Minibinder design against a response regulatory domain-containing protein

Target, a response regulatory domain-containing protein: MLIVDDHAGFRRVARRLLEARGLDVVGEAGNGREALAMTEQLCPQVVVLDVLLPDMDGFVVAHELAGLPAPPRVVLISSLTRAELGTRLDAVPVAGFLAKEDLSAERLAELAGPPPCPG

Starting minibinder: SEKEKRIRAARRIVRELLALAVKYKNDPEKLAEFRREASDLEREYDRLAPKMSEEEKDSFLVDLMLALQDAKVNPEIRKEALSIMKPYFR

A model of the two together, with the target as the first chain:
């Protein structure tokens, strides 16, 4: 999977958290342009995507990812609640949404399907 | 050494915070009581955190997140316990 968030601290925590549960984090991106380029290069099955990015609206990135020939499943993350994001979540082609505090391998598997089996 | 002493102190705080969260794992309605009992641990962590590297703080945060998940602590208590370490989640 690919982790997209502009805060390096969050990316370190997210990677360690997910790898501790056997998930394969194939890359990290700090902005929307990088996320699009790396998705085409790495072909991740799942993209964990921050709504707030320095160069692009995360909802715009989600729409662009959905247009790829082999689109990844996208799980949006934010420090905002679902209620605070409102109806914008209804219009985006994503597998789900998580608050950053709730990020876990279990929640990602529920929203985006099971992780690749190691071994 | 001073680094080893700091790491031991932080590890103790995380262990005690986890134990307190487990005490309330099925009692999300007792959030205020959890906060009150955790206040000394919060003050101790606040004194240590400026002396710790970002990597050290991240490691203890991940340890606590994994342990709370494994212990199946309710979401309300988990969120409050994690807030004591003031994670960098904008």
């Amino acid at each position: 999977m690919l982790i997209v968030d502009d805060h390096a601290g969050f990316r370190r925590v997210a990677r360690r958290l997910l790898e501790a549960r056997g998930l394969d984090v194939v890359g990290e991106a700090g902005n929307g342009r990088e996320a699009l380029a790396m998705t085409e290069q790495l072909c991740p099955q799942v993209v964990v995507l921050d709504v707030l990015l320095p160069d692009m609206d995360g909802f715009v990135v989600a729409h662009e990812l959905a247009g790829l020939p082999a689109p990844p499943r996208v799980v949006l993350i934010s420090s905002l609640t679902r209620a605070e994001l409102g109806t914008r979540l209804d219009a985006v082609p994503v597998a789900g949404f998580l608050a950053k505090e709730d990020l876990s391998a279990e929640r990602l598997a529920e929203l985006a399907g099971p992780p690749p089996c190691p071994g | 050494s001073e680094k080893e002493k700091r790491i031991r102190a932080a590890r103790r705080i995380v262990r005690e915070l986890l134990a307190l969260a487990v005490k309330y794992k099925n009692d999300p309605e007792k959030l205020a009581e959890f906060r009150r009992e955790a206040s000394d641990l919060e003050r101790e962590y606040d004194r240590l955190a400026p002396k710790m590297s970002e990597e050290e703080k991240d490691s203890f945060l991940v340890d606590l997140m994994l342990a709370l998940q494994d212990a199946k602590v309710n979401p309300e208590i988990r969120k409050e316990a994690l807030s004591i370490m003031k994670p960098y989640f904008r």

All structures and binding outcomes here are computed predictions, and none has been measured.

1. The first mutant changes binder glutamate 55 to aspartate in helix 3 and phenylalanine 89 to proline in the terminal loop. Glu55 grazes target Arg16, while Phe89 rests against target Phe10, Val13, Lys100 and Glu101. The mutant comes out far behind the starting design, the first incumbent, in the prediction. It cannot be placed reliably on the target. Proline may distort the loop, though the two replacements are not tested separately.

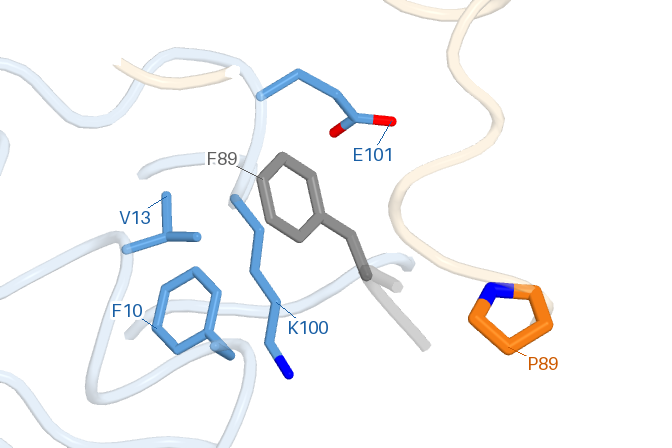
Phenylalanine 89 to proline, laid onto the earlier pose, with the old side chain gray, the new one orange and target Phe10, Val13, Lys100 and Glu101 blue. Each close-up shows one of several predicted models, with close polar atoms joined by dashes; a bond that most other predictions lack is treated as absent in the text.

2. The replacement is aspartate 58 to glutamate in helix 3, where Asp58 forms a salt bridge with target Arg12 and touches target Val13. The modelled interaction gets stronger, and this mutant becomes the incumbent. Glu58 keeps both contacts, so its extra methylene probably lets the same negative charge meet the arginine more comfortably.

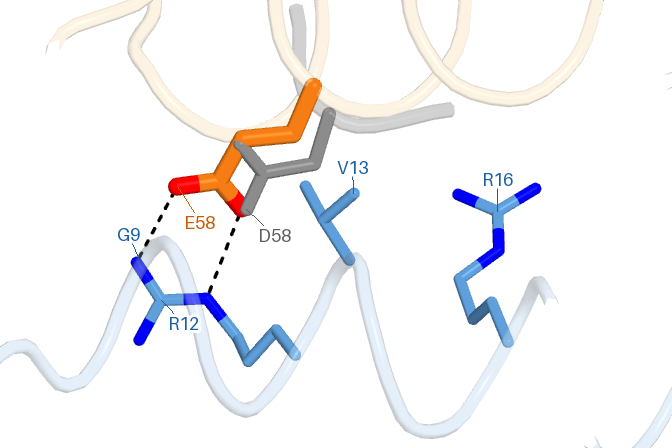
Aspartate 58 to glutamate, beside target Gly9, Arg12, Val13 and Arg16.

3. This mutant combines aspartate 70 to isoleucine in helix 3 with phenylalanine 89 to tyrosine. Asp70 pairs with target Arg21; Phe89 touches target Phe10, Lys100 and Glu101 and makes a backbone hydrogen bond to target Ser79. The result is a much poorer predicted binder. No dependable pose emerges. Isoleucine cannot form the salt bridge, a plausible cost, but the tyrosine may also contribute.

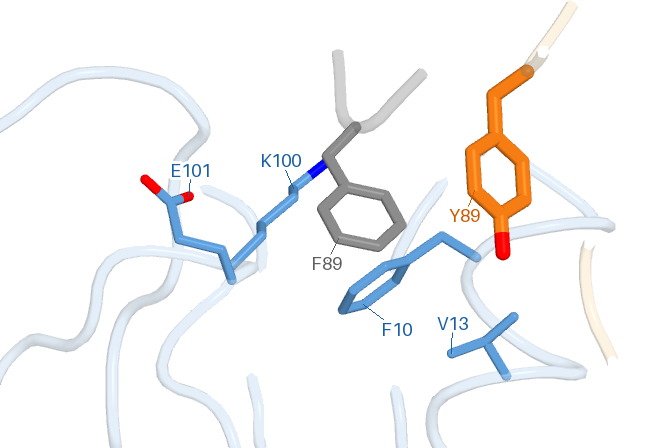
Phenylalanine 89 to tyrosine, laid onto the earlier pose near target Phe10, Val13, Lys100 and Glu101.

4. Helix 3 takes two replacements, glutamate 58 to arginine and aspartate 70 to asparagine. The old acids form salt bridges with target Arg12 and Arg21, respectively. The modelled interface deteriorates sharply, leaving the binder's placement uncertain. The likely reason is electrostatic: both negative charges disappear, and a positive one arrives where it would face target Arg12.

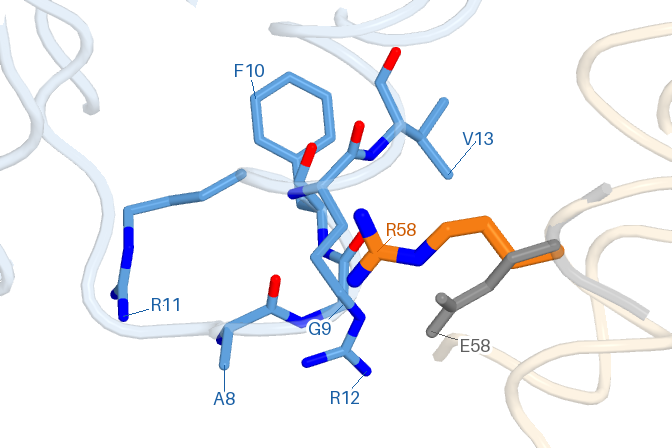
Glutamate 58 to arginine, laid onto the earlier pose beside target Ala8 through Val13.

5. Alanine 32 to proline in helix 2 accompanies serine 59 to aspartate in helix 3. Ala32 has no lasting target contact, and Ser59 only brushes target Arg16. The mutant comes out ahead in the prediction, and both replacements carry forward. Asp59 forms a salt bridge with target Arg16, binder Tyr88 gains contact with target Gly9, and Pro32 stays off the interface. The new charge pair is a plausible explanation, although its effect is not isolated from the proline's.

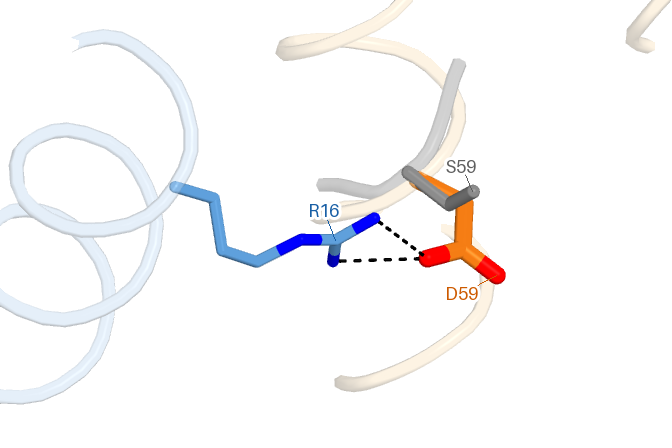
Serine 59 to aspartate, with target Arg16.

6. The replacement is alanine 38 to lysine, at a helix 2 position with no regular partner on the target. Predicted binding is essentially unchanged, and the incumbent stays. Lys38 finds no partner either, which probably explains why the added charge matters so little.

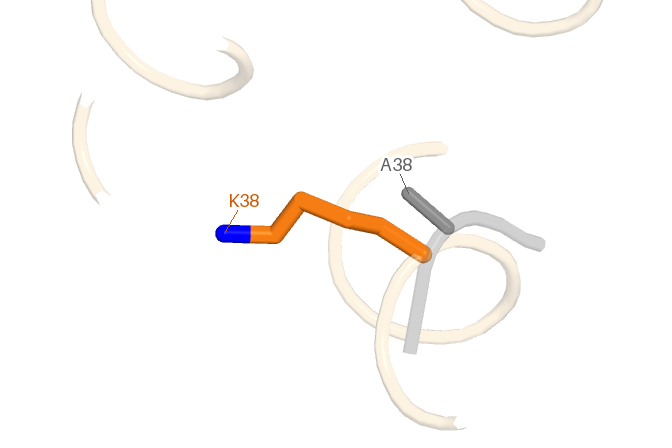
Alanine 38 to lysine, with no target residue near enough to draw.

7. In helix 1, this mutant changes alanine 19 to glutamate. Ala19 lies outside the interface. The modelled interaction gets weaker. Glu19 also stays clear of the target, yet binder Glu58 loses its packing against target Arg12, and binder Gln69 loses its hydrogen bond to the backbone of target Leu103. Binder Leu66 gains a backbone hydrogen bond to target Arg21. How the replacement causes these shifts is unclear.

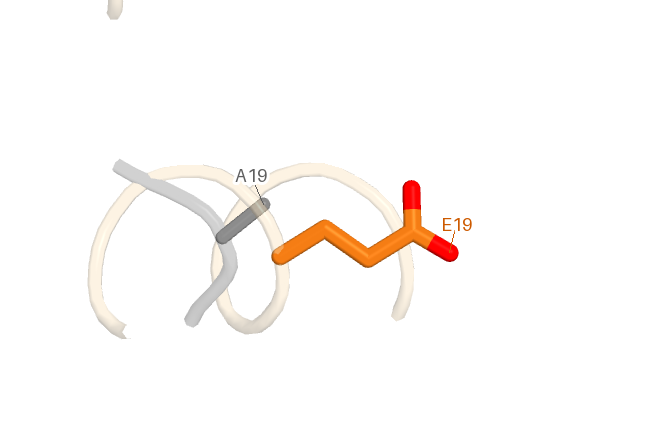
Alanine 19 to glutamate, with no target residue within drawing range.

8. Leucine 61 to isoleucine and glutamine 69 to phenylalanine both alter helix 3. Leu61 sits against target Val13, and Gln69 hydrogen-bonds to the backbone of target Leu103. This is a far poorer predicted binder than the incumbent. Ile61 still meets Val13, and Phe69 lies against target Asp102, Leu103 and Ser104 without the hydrogen bond. A nonpolar ring may suit this largely polar loop badly, or the beta-branched isoleucine may fit the helix less well.

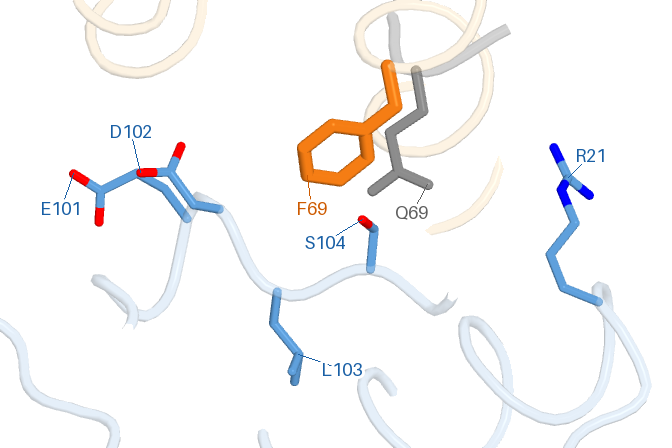
Glutamine 69 to phenylalanine, near target Arg21 and Glu101 through Ser104.

9. The terminal loop receives proline 87 to alanine and arginine 90 to tyrosine. Pro87 skims target His7, while Arg90 lies against that histidine and makes a backbone hydrogen bond to target Lys100. The mutant falls behind in the prediction. Neither new residue keeps a consistent target contact, suggesting a less well anchored loop; losing proline's rigidity could also matter.

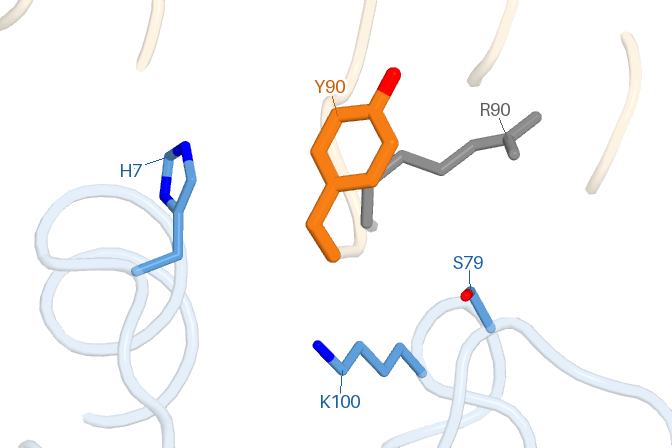
Arginine 90 to tyrosine, with target His7, Ser79 and Lys100.

10. Arginine 11 to glutamate reverses a charge in binder helix 1, where the old side chain has no stable target contact. The modelled interface deteriorates. Glu11 has none either, but packing is lost between binder Glu58 and target Arg12 and between binder Tyr88 and target Gly9. Gains include a salt bridge from binder Lys79 to target Glu101. The effect is presumably indirect.

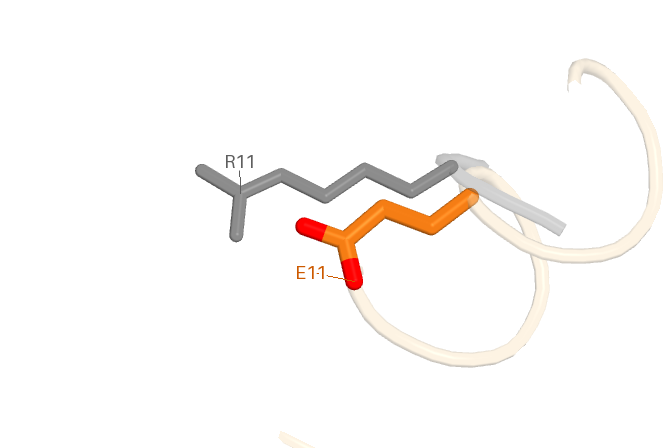
Binder arginine 11 to glutamate, with no target residue close enough to show.

11. This mutant changes glutamate 44 to glutamine in helix 2, where Glu44 does not engage the target. It is a poorer predicted binder. Gln44 remains off the interface, the same packing contacts are lost as in mutant 10, and binder Lys79 again pairs with target Glu101. The contacts offer no direct explanation for why this charge matters.

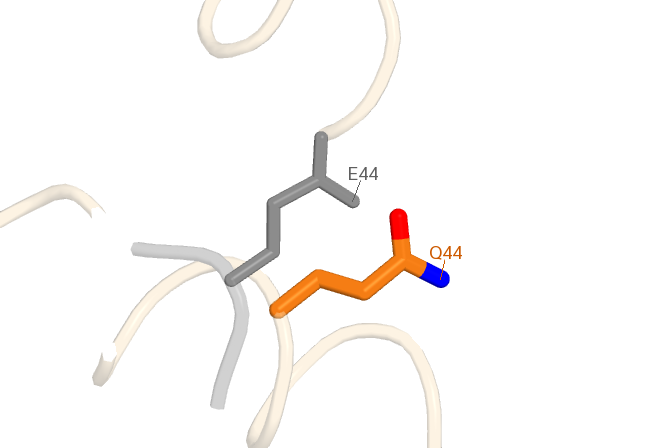
Glutamate 44 to glutamine, too far from the target for any of its residues to appear.

12. Leucine 61 to tyrosine is paired with arginine 90 to serine. Leu61 touches target Val13, and Arg90 engages target His7 and Lys100. The modelled interaction gets much weaker. Tyr61 retains the Val13 contact, but Ser90 lets go of the target, and binder Tyr88 loses target Gly9. Crowding by the larger ring, a looser terminal loop, or both could be responsible.

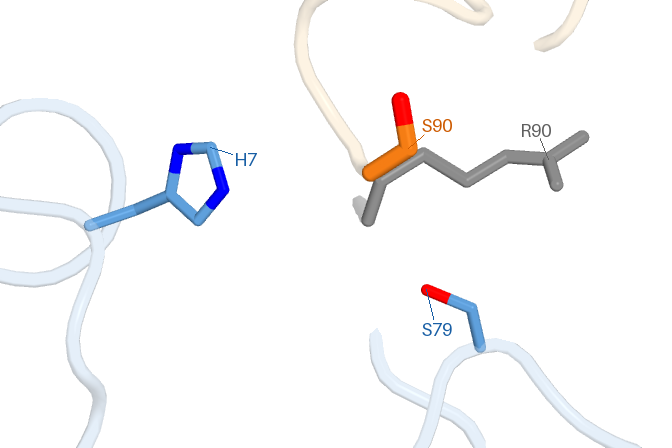
Arginine 90 to serine, with target His7 and Ser79.

13. The replacements are methionine 65 to tyrosine and leucine 66 to threonine in helix 3. Met65 contacts target Leu17 and Glu101, and Leu66 covers target Leu17 and Ala20. In the prediction, the mutant comes out behind. Tyr65 keeps the methionine's contacts and adds hydrogen bonds to the backbone of target Lys100 and Glu101, while Thr66 only grazes target Leu17 and Arg21. Lost hydrophobic coverage may outweigh the new bonds.

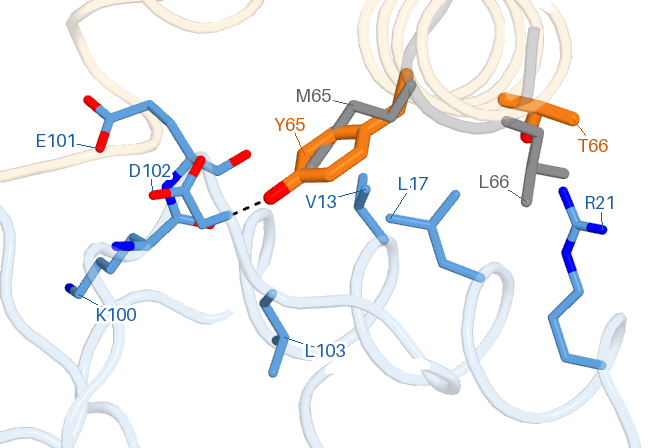
Methionine 65 to tyrosine and leucine 66 to threonine, with target residues including Leu17, Arg21, Lys100 and Glu101.

14. This mutant carries leucine 61 to phenylalanine and phenylalanine 89 to valine. Leu61 meets target Val13, and Phe89 meets target Phe10, Lys100 and Glu101. The modelled interface deteriorates greatly. Phe61 stays against Val13, but Val89 merely brushes target His7. Binder Arg90 trades its backbone hydrogen bond to target Lys100 for a salt bridge with target Asp50. Either the rearranged loop or the bulk at position 61 may be at fault.

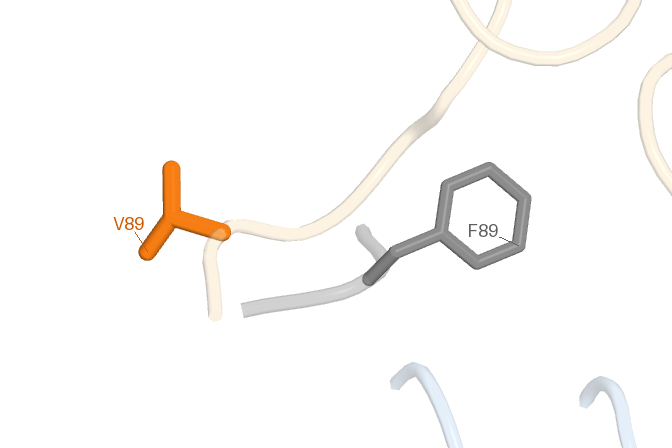
Phenylalanine 89 to valine, with the old binder laid onto the new pose and no target residue near enough to draw.

15. Proline 87 to isoleucine joins phenylalanine 89 to lysine. Pro87 lightly touches target His7, and Phe89 lies against target Phe10, Lys100 and Glu101. The prediction puts this mutant far behind the incumbent. Neither new residue holds the target, and the binder shifts. Binder Arg78 loses its salt bridge with target Asp102, and binder Gln69 switches from target Leu103 to Arg21, so the loop replacements appear to unsettle the wider interface.

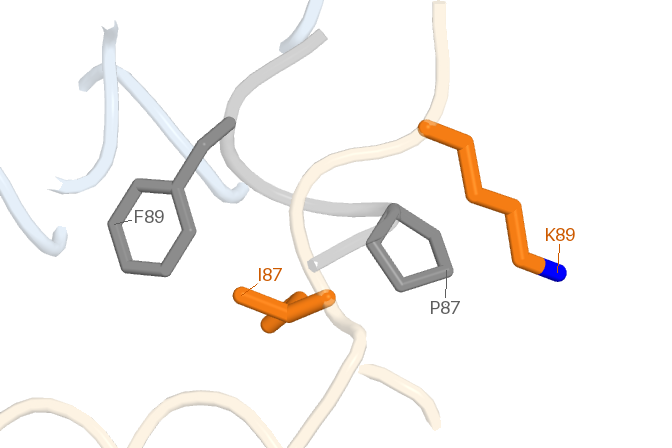
Phenylalanine 89 to lysine and proline 87 to isoleucine, with the old binder laid onto the new pose and no target residue in range.

16. Glutamate 58 to isoleucine comes with lysine 79 to glutamate in helix 4. Glu58 forms a salt bridge with target Arg12 and touches target Val13; Lys79 just reaches target Glu101. A much poorer predicted binder results. Ile58 contacts target Gly9, Arg12 and Val13 but cannot pair charges, Glu79 sits near the negative target Asp102, and binder Leu61 leaves Val13. Lost attraction and added repulsion probably both contribute.

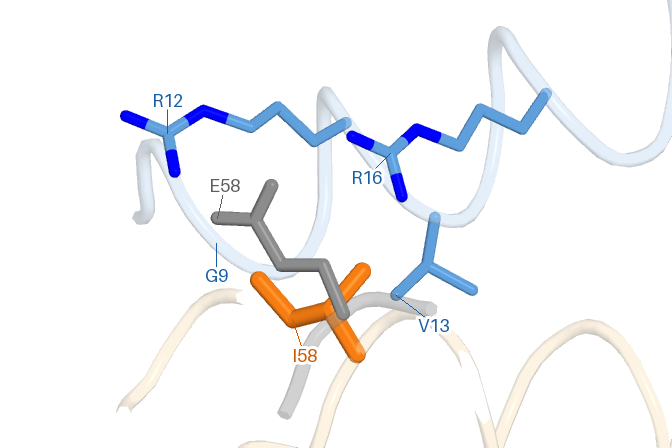
Glutamate 58 to isoleucine, beside target Gly9, Arg12, Val13 and Arg16.

17. The replacements are aspartate 70 to phenylalanine and arginine 90 to asparagine. Asp70 pairs with target Arg21, while Arg90 touches target His7 and makes a backbone hydrogen bond to target Lys100. The modelled interaction becomes far weaker. Phe70 finds no lasting partner, and Asn90 keeps only the backbone bond. Losing the salt bridge is a likely cost, though it cannot be separated from losing the arginine side chain.

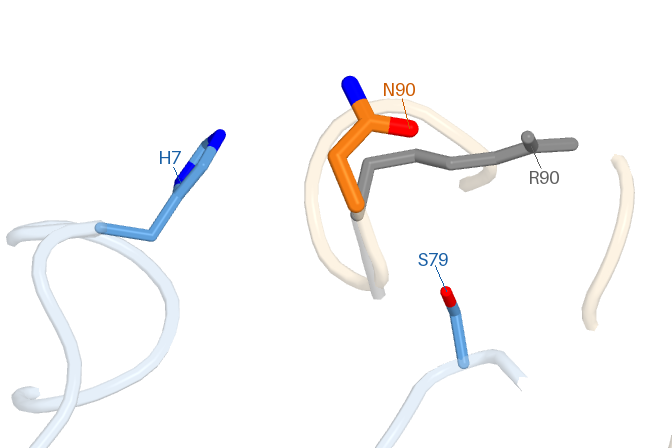
Arginine 90 to asparagine, with target His7 and Ser79.

18. Leucine 82 to valine in helix 4 accompanies phenylalanine 89 to glutamine. Leu82 touches target Glu101, and Phe89 rests against target Phe10, Lys100 and Glu101. The modelled interface improves, making this mutant the incumbent. Val82 keeps the Glu101 contact, Gln89 makes a backbone hydrogen bond to target His7, and binder Tyr88 exchanges target Gly9 for Phe10. Target Arg21 gains hydrogen bonds with the backbone of binder Leu66 and with binder Gln69, which leaves target Leu103. Tyr88 may stand in for the lost ring, but it also reaches Phe10 in mutants 13 and 14, so that contact alone is insufficient. Neither replacement can be credited separately.

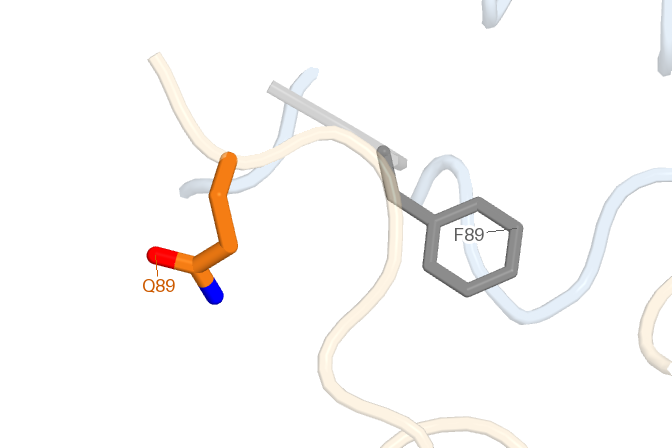
Phenylalanine 89 to glutamine, with the old binder laid onto the new pose and no target residue close enough to show.

Mutant 18 is the best design overall and a far better predicted binder than the start, with a confidently modelled interface. It carries the new residues Pro32, Glu58, Asp59, Val82 and Gln89.

Final minibinder: SEKEKRIRAARRIVRELLALAVKYKNDPEKLPEFRREASDLEREYDRLAPKMSEEEKEDFLVDLMLALQDAKVNPEIRKEAVSIMKPYQR

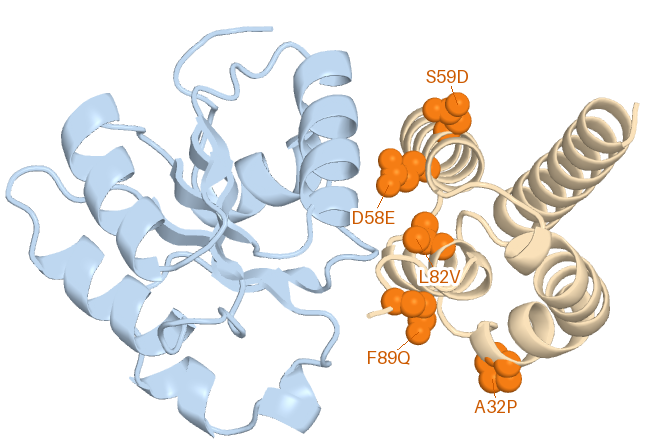
The final complex, with the target pale blue, the binder pale orange and side chains that differ from the start as orange spheres.

Against this target, the predictions favor a helix that sets acids beside a hydrophobic strip. Binder Glu58, Asp59 and Asp70 pair with target Arg12, Arg16 and Arg21, respectively, and glutamate is preferred over aspartate at 58. Binder Leu61 and Val62 cover target Val13, while binder Met65 and Leu66 cover the patch formed by target Leu17 and Ala20. Binder position 69 appears to suit a polar side chain that can hydrogen-bond.

Helix 4 and the terminal loop complete the modelled interface. Binder Arg78 supplies a positive charge for target Asp102, and binder Val82 rests against target Glu101. The ring of binder Tyr88 covers target Phe10, Val13 and Lys100, and the backbone of binder Gln89 bonds to target His7. Binder Arg90 ends up paired with target Asp6, despite the like charge of target Lys100 nearby. Position 89 need not be aromatic, but only glutamine, together with Val82, comes out ahead of phenylalanine.

The predictions disfavor mutants that remove the acids at binder positions 58 or 70, replace Leu61, Pro87 or Arg90, make position 66 small and polar, or put an acid near target Asp102. These cautions all come from paired replacements, so the individual causes remain inferences. Added contacts do not ensure stronger predicted binding, and charge changes outside the interface, as at binder positions 11, 19 and 44, can weaken it.